Researcher: The target is the heavy-metal-associated domain-containing protein from Staphylococcus: METKVIFVAGLNTAKQAEALTKDLLNIIGVHQVHVDSHNSSIQVTFTTPANLNNIEKEIYDRGYTIIF

The starting binder is a nanobody, numbered sequentially along its chain: ELQLVESGGGLVQAGGSLTVSCAASGRTVSDFAMGWSRQAPGKERELVAGINGMDETYYADSVKGRFTISRDNAKNTLYLQMNSLKPEDTAMYYCAASETRYRGPGQESAYTYWGQGTQVTVSG

In silico complex, binder last:
Amino acid sequence: METKVIFVAGLNTAKQAEALTKDLLNIIGVHQVHVDSHNSSIQVTFTTPANLNNIEKEIYDRGYTIIF
Amino acid sequence: ELQLVESGGGLVQAGGSLTVSCAASGRTVSDFAMGWSRQAPGKERELVAGINGMDETYYADSVKGRFTISRDNAKNTLYLQMNSLKPEDTAMYYCAASETRYRGPGQESAYTYWGQGTQVTVSG
Repeated sequence: METKVIFVAGLNTAKQAEALTKDLLNIIGVHQVHVDSHNSSIQVTFTTPANLNNIEKEIYDRGYTIIF
Repeated sequence: ELQLVESGGGLVQAGGSLTVSCAASGRTVSDFAMGWSRQAPGKERELVAGINGMDETYYADSVKGRFTISRDNAKNTLYLQMNSLKPEDTAMYYCAASETRYRGPGQESAYTYWGQGTQVTVSG
């Protein structure tokens, strides 16, 4: 089980945070999501089959720029 | 585990051209955002070019128009074509990769995998 924090650009509102939380929790293997629209950060806890690539793909596809 | 090995460095005259290569093993280069950083003696390391898995690119202003980054997925290799070389381009050139292919190409802080470097020396 891994926990990672992903920083993004364009994540500024609570409404975005709520939507992104729902979308990321739909990924098989994602167990916890905490999105902080104030710090533009996304904390995810996951196991296989989830990995950083498929998690970051969902973030990228929603138009956010992933910093690290 | 991803391993990165640079080659193709050497001595070249000012105004000349050189291509450096980064052979990857263990993982596929298309899974990563990758780039080339350089460090001259006594200077800080700087990102000169980057490319991510979506082929978005970054070039530092000091090399824009002279350097071209490219990726050959079949050879699992990253390239940096360097044209119109200047003495100030003299440095150790490092290949680097991030954890995922989705990171911005100009984000050196995102890189977690690093090669050992290849020396490029431009005289004249």

Modeller: All the structures and binding outcomes here are predicted, not measured.

Researcher: Is Asp31→Gly/Glu56→Tyr expected to increase the binder's affinity for the target?

Modeller: No, a large decrease is expected. In the parent, binder Glu56 in CDR2 hydrogen-bonds to target Tyr60, while Asp31 in CDR1 has no consistent contact. The mutant cannot be placed reliably on the target. Losing the hydrogen-bonding carboxylate may contribute, but the effects of the two mutations can't be separated here.

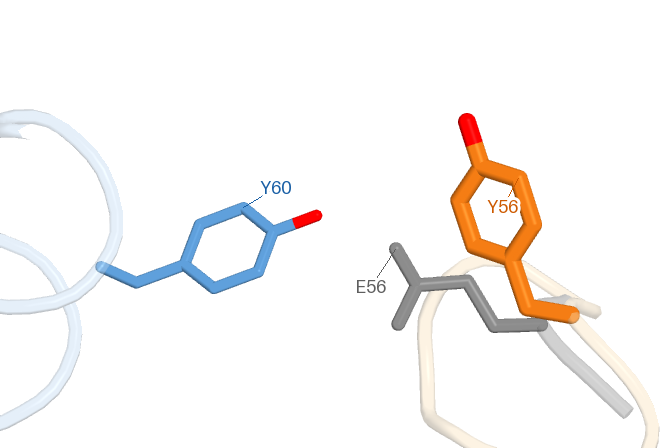
Glu56→Tyr overlaid on the parent's pose near target Tyr60, with the old side chain gray, the new one orange and the target blue. These views use one predicted model apiece and draw its polar contacts as dashes; the text follows the consensus of the predictions, so the two can differ.

Researcher: How would you describe the impact of Arg103→Phe on binding?

Modeller: Strongly negative, by prediction. Arg103 in CDR3 forms a salt bridge with target Glu56 and lies against that residue, Ile66 and Phe68. With phenylalanine, no dependable binding arrangement emerges. The ring could suit the two hydrophobic neighbours, but it offers the glutamate no positive charge, which probably explains the loss.

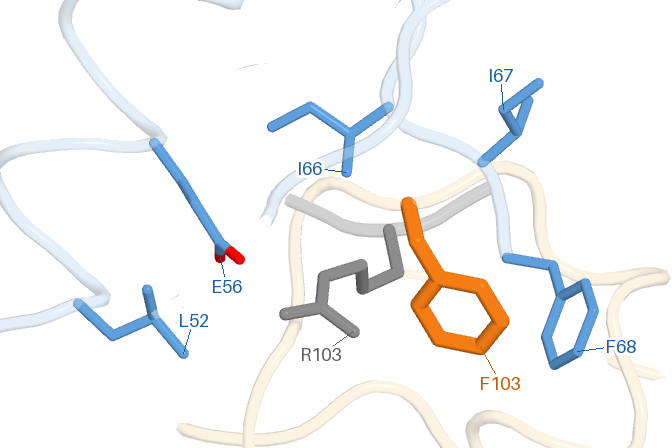
Arg103→Phe with target Leu52, Glu56, Ile66, Ile67 and Phe68.

Researcher: What would you expect if the binder carried only Asp31→Ser?

Modeller: Expect much weaker binding. This CDR1 aspartate makes no lasting contact with the target, yet serine leaves the complex uncertain. The contacts don't explain that, though an indirect effect on loop shape or charge is possible.

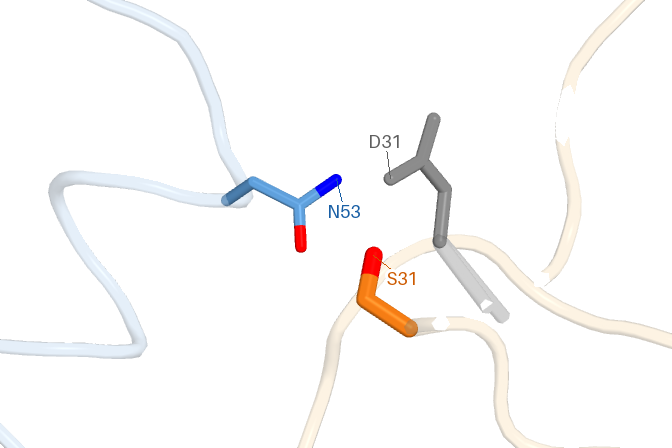
Asp31→Ser overlaid on the parent's pose, with target Asn53.

Researcher: True or false: Thr100→Glu/Tyr102→Ala would boost affinity.

Modeller: False; predicted affinity falls sharply. Both CDR3 residues face a target helix. Thr100 touches its Leu52, Asn53 and Glu56 and hydrogen-bonds to that glutamate, while Tyr102 covers its Asn53, Glu56, Lys57 and Tyr60. The mutant has no convincing fit. It puts an acid beside an acid and removes a broad aromatic surface, and either could be responsible.

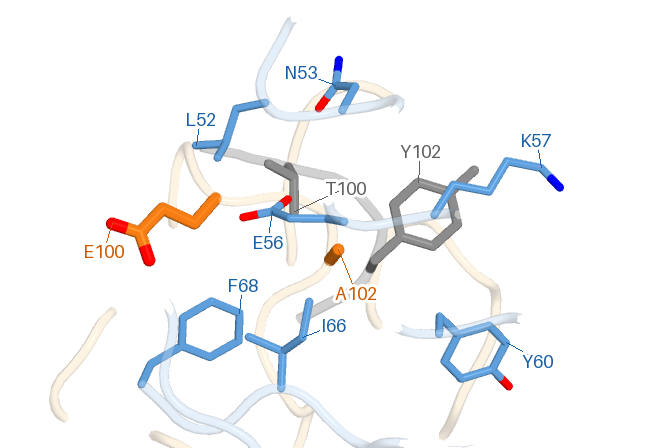
Thr100→Glu/Tyr102→Ala with target residues including Leu52, Asn53, Glu56, Lys57 and Tyr60.

Researcher: Is the Ala110→Met mutant an improvement over the parent?

Modeller: No, it's predicted to be a step backward. Ala110 in CDR3 only grazes target Ile67 and Phe68, and with methionine the binder's placement becomes doubtful. A longer hydrophobic side chain matches those neighbours chemically, so the difficulty may be a lack of room.

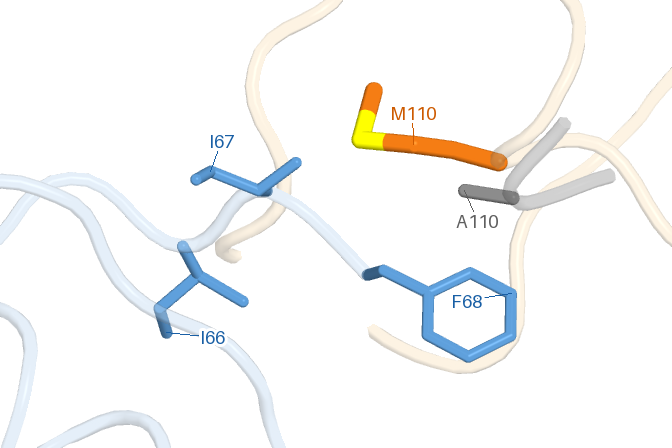
Ala110→Met with target Ile66, Ile67 and Phe68.

Researcher: Will the target be bound less tightly after Met54→Leu?

Modeller: Yes, less tightly, according to the prediction. Met54 in CDR2 rests against target Tyr60, whereas the mutant yields no trustworthy complex. Leucine is also hydrophobic, but it is branched and shorter. Methionine's flexible chain and polarizable sulfur may fit the aromatic ring better.

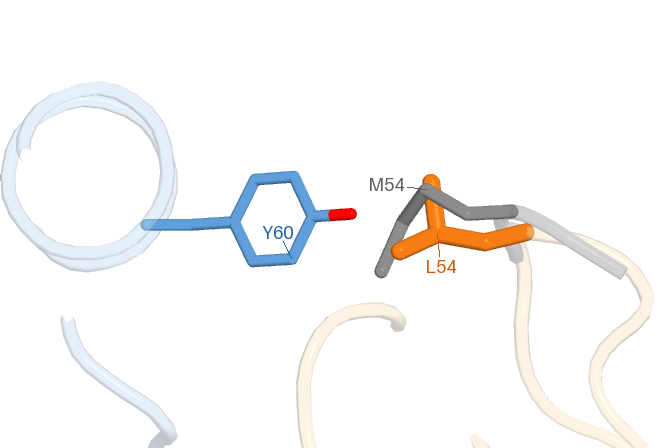
Met54→Leu beside target Tyr60.

Researcher: Is Gln107→His expected to increase affinity?

Modeller: Yes, an increase is expected, and this mutant becomes the parent. Both side chains at this CDR3 position lie against Ile67 on a target strand. Elsewhere, binder Thr100 loses its contact with target Asn53. The flat imidazole ring may give the isoleucine a firmer surface than flexible glutamine does, although no new contact accounts for the gain.

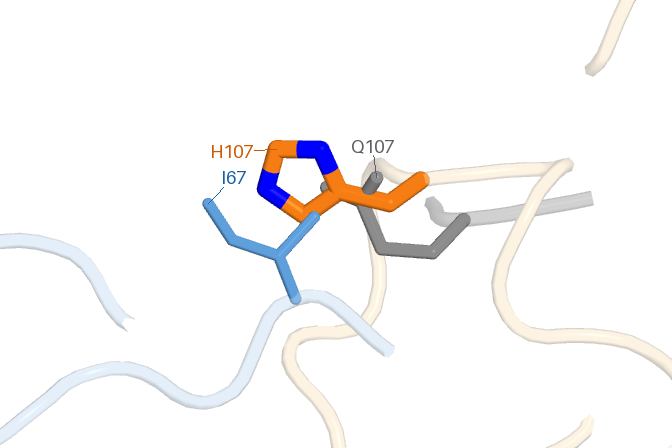
Gln107→His beside target Ile67.

Researcher: How would you describe the impact of Arg103→Gln on this parent?

Modeller: Very negative, the prediction suggests. Arginine pairs with target Glu56 and contacts Ile66 and Phe68, but with glutamine the binder finds no clear position. Glutamine is polar, though shorter and uncharged. Since phenylalanine also fares badly, the missing positive charge is a likely common cause.

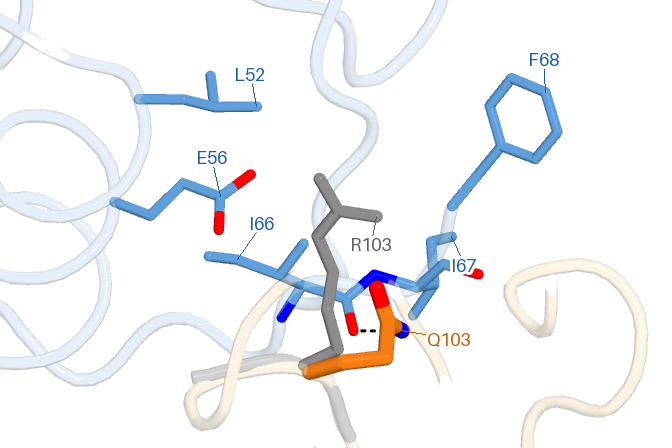
Arg103→Gln with target Leu52, Glu56, Ile66, Ile67 and Phe68.

Researcher: What would you expect from Tyr102→Trp/Ser109→Glu?

Modeller: Expect much stronger binding, so both CDR3 mutations carry forward. Trp102 keeps tyrosine's contacts with target Asn53, Glu56, Lys57 and Tyr60, and adds hydrogen bonds to Asn53, including one to its backbone. Ser109 only brushes target Ile67 and Phe68, while Glu109 settles against Phe68. The broad indole and its NH donor plausibly suit the helix, and glutamate's longer chain may help it reach the phenyl ring. Neither mutation can be credited alone.

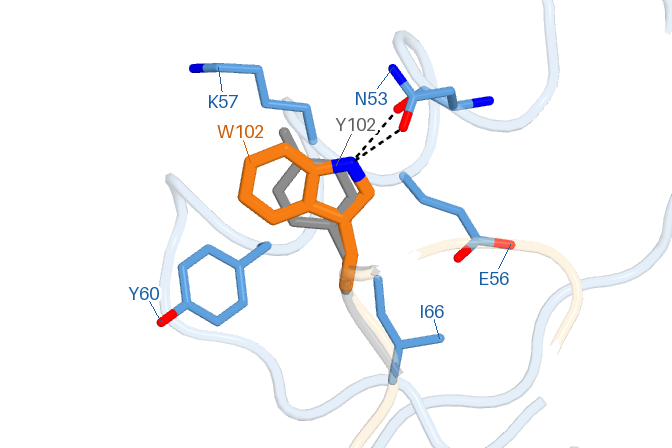
Tyr102→Trp with target Asn53, Glu56, Lys57, Tyr60 and Ile66.

Researcher: True or false: Glu56→Asp in the binder would raise affinity.

Modeller: False; computed affinity goes down. The CDR2 glutamate hydrogen-bonds to target Tyr60, but aspartate hardly reaches that residue. The charge is unchanged and the side chain is one methylene shorter, so length appears to matter.

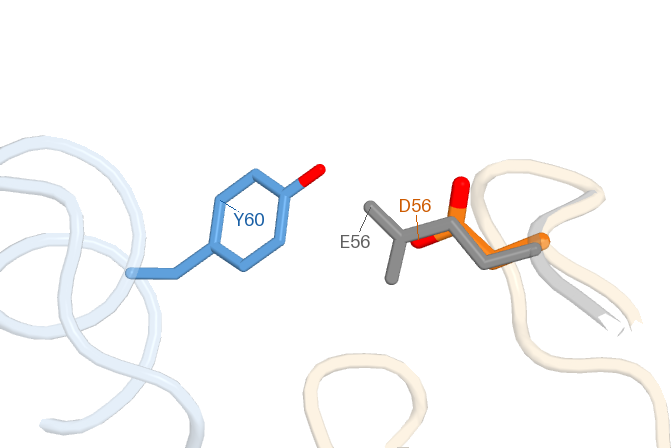
Binder Glu56→Asp beside target Tyr60.

Researcher: Is a binder with Glu56→Leu/Thr100→Val an improvement over the parent?

Modeller: No, it's modelled as a large step backward. In the parent, binder Glu56 hydrogen-bonds to target Tyr60, and Thr100 hydrogen-bonds to target Glu56 while also touching Leu52. The mutant's docking is unresolved. Neither nonpolar replacement can make a side-chain hydrogen bond, which is a plausible cause, but this pair doesn't show how much each costs.

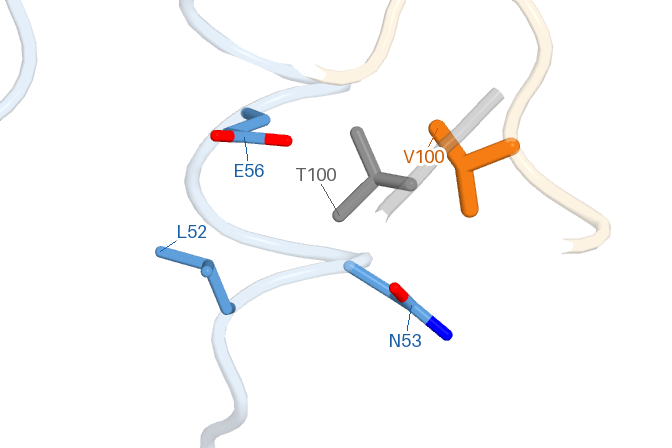
Thr100→Val with target Leu52, Asn53 and Glu56.

Researcher: Will the target be held less tightly after Glu99→Tyr/His107→Met?

Modeller: Yes, far less tightly in the prediction. In CDR3, Tyr99 leans on target Leu52, which Glu99 only skims in this parent, and Met107 retains histidine's contact with target Ile67. However, binder Glu109 loses its packing against target Phe68. The loop may shift unfavorably, though the contacts don't clearly explain so large a drop or single out either mutation.

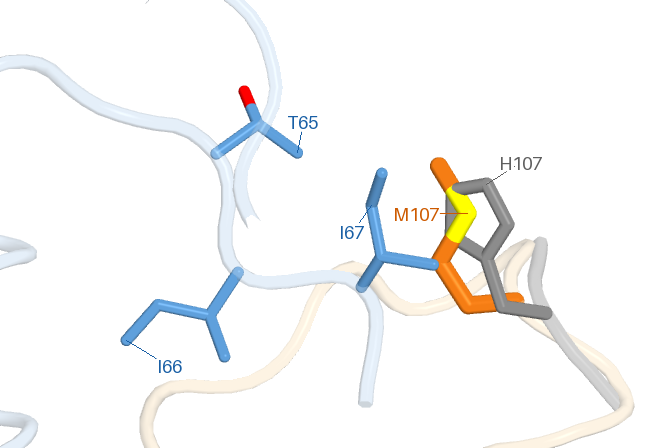
His107→Met with target Thr65, Ile66 and Ile67.

Researcher: Is Met54→Trp expected to increase affinity?

Modeller: No, a steep decrease is expected. Methionine sits against target Tyr60, while tryptophan leaves no credible bound arrangement. Two aromatic rings can stack, but the rigid indole may be too bulky here. Together with the leucine result, this suggests that the CDR2 site prefers a slender, adaptable side chain.

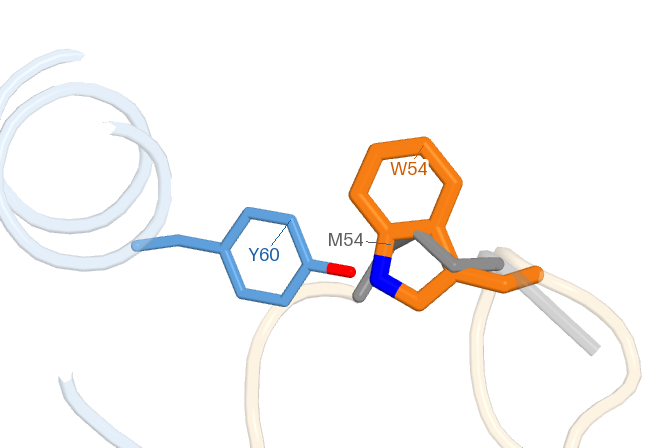
Met54→Trp beside target Tyr60.

Researcher: How would you describe the impact of Gly104→Ala?

Modeller: Positive, as predicted here, and Ala104 joins the parent. With either residue, this CDR3 position makes a backbone-to-backbone hydrogen bond with Ile66 on the target strand, so the contacts don't reveal the benefit. Alanine restricts the backbone more than glycine does and may help hold the loop in its binding shape.

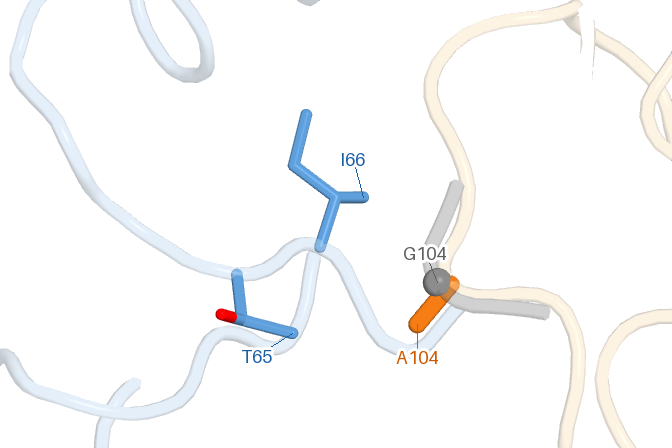
Gly104→Ala with target Thr65 and Ile66.

Researcher: What would you expect if Thr100→Val were applied by itself?

Modeller: Expect far weaker binding. Thr100 contacts target Leu52 and Glu56 and hydrogen-bonds to the latter, whereas the valine mutant cannot be positioned with confidence. Valine is nearly the same shape, with a methyl in place of the hydroxyl, which points to that hydrogen bond as important. This mutation could be enough to explain the earlier loss with Glu56→Leu/Thr100→Val, leaving the leucine's effect unknown.

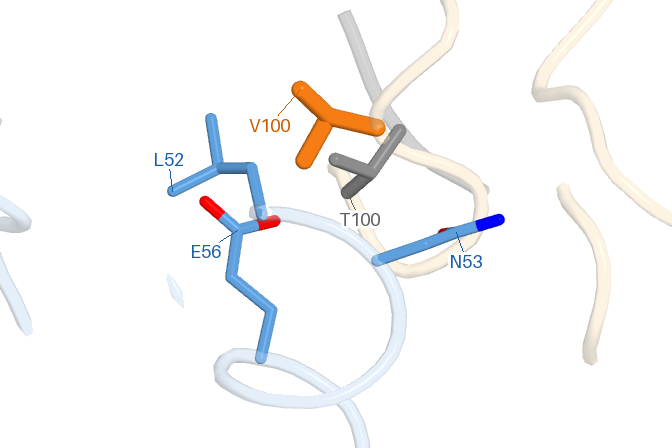
Thr100→Val beside target Leu52, Asn53 and Glu56.

Researcher: True or false: Arg101→Thr/Ala104→Gly would boost affinity.

Modeller: False; modelled affinity drops a long way. CDR3 position 101 has only a glancing contact with target Asn53 before and after, and Gly104 keeps the backbone bond to target Ile66. Binder Thr100 even regains its contact with Asn53, so the contacts don't account for the loss. Undoing the favorable Gly104→Ala probably contributes, while the share due to Arg101→Thr is uncertain.

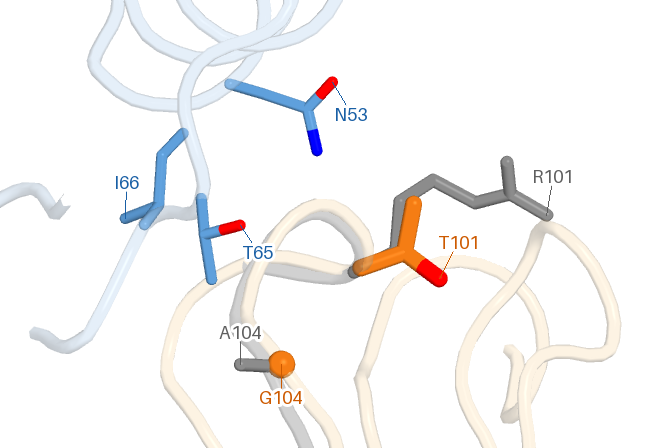
Arg101→Thr/Ala104→Gly with target Asn53, Thr65 and Ile66.

Researcher: Does the binder's Glu56→Asn mutant improve on the parent?

Modeller: No, it's a major step backward in predicted binding. The parent's hydrogen bond to target Tyr60 gives way to an ill-defined complex. Asparagine can form hydrogen bonds, but it is as short as aspartate and also lacks the charge. Both reach and a carboxylate therefore seem useful at this CDR2 position.

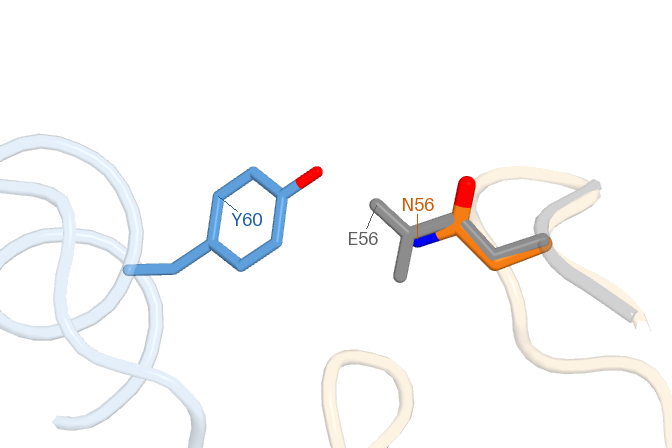
Binder Glu56→Asn overlaid on the parent's pose, with target Tyr60.

Researcher: Will the target be bound less tightly with Arg103→Phe in the current parent?

Modeller: Yes, much weaker binding is predicted again. This time the contacts can be read: Phe103 lies against target Glu56, Ile66 and Phe68, but arginine's salt bridge is gone, and binder Thr100 loses its packing against that same glutamate. Keeping the hydrophobic contacts apparently doesn't make up for the missing charge pair.

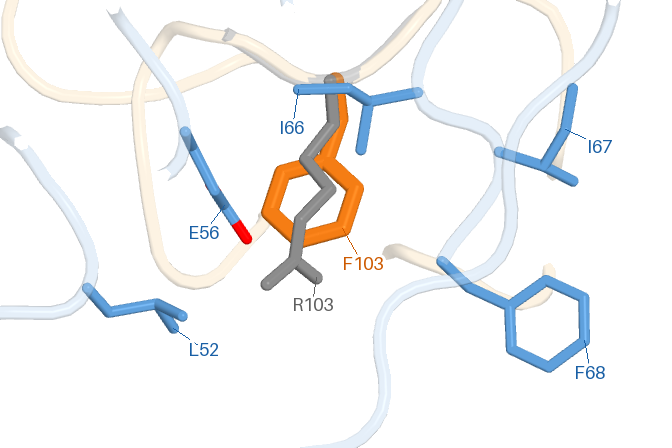
Arg103→Phe among target Leu52, Glu56, Ile66, Ile67 and Phe68.

Researcher: Is Phe32→Tyr expected to increase affinity?

Modeller: No, little change is expected, and the parent keeps Phe32. Neither residue at this CDR1 position contacts the target consistently, so the added hydroxyl probably has no partner there.

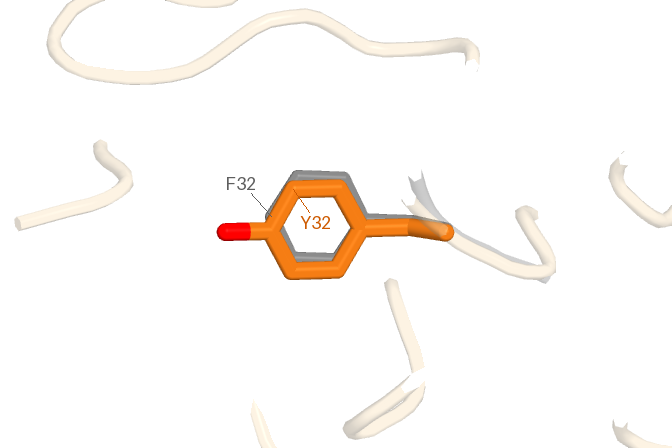
Phe32→Tyr, with no target residue close enough to be drawn.

Researcher: Which design is best overall?

Modeller: The one carrying Tyr102→Trp/Gly104→Ala/Gln107→His/Ser109→Glu, all in CDR3. It is predicted to bind far better than the starting nanobody, with a confidently modelled interface. Its sequence is: ELQLVESGGGLVQAGGSLTVSCAASGRTVSDFAMGWSRQAPGKERELVAGINGMDETYYADSVKGRFTISRDNAKNTLYLQMNSLKPEDTAMYYCAASETRWRAPGHEEAYTYWGQGTQVTVSG

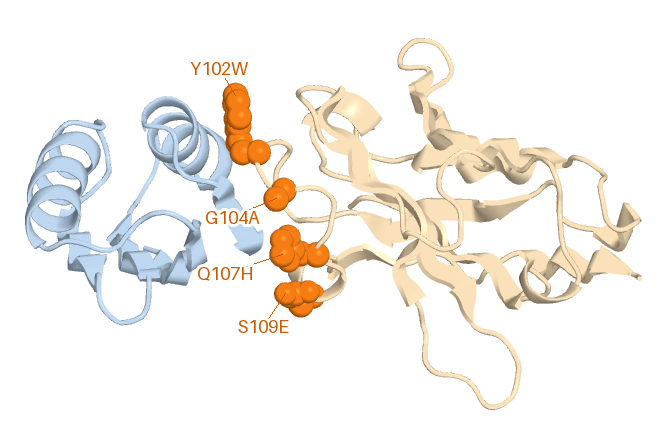
The whole final complex, with the target pale blue, the binder pale orange and the side chains that differ from the start as orange spheres.

Researcher: What does this target want from a binder?

Modeller: The predictions favor a CDR3 that spans the target's helix and neighbouring strand. On the helix, target Glu56 is best met by a hydroxyl from binder Thr100 and a positive charge from Arg103. Binder position 102 appears to suit a large aromatic residue, with tryptophan covering the helix and hydrogen-bonding to target Asn53, although its gain is seen only together with Glu109.

Along the strand, they favor binder Ala104 pairing its backbone with target Ile66, His107 against target Ile67, and Glu109 and a small Ala110 against target Phe68. In CDR2, flexible Met54 and the long carboxylate of binder Glu56 together engage target Tyr60.

They argue against removing the binder's charge at 103 or hydroxyl at 100, shortening the acid at 56, returning to glycine at 104, or putting leucine or tryptophan at 54 or methionine at 110. They also favor keeping Asp31, despite its lack of a consistent contact with the target.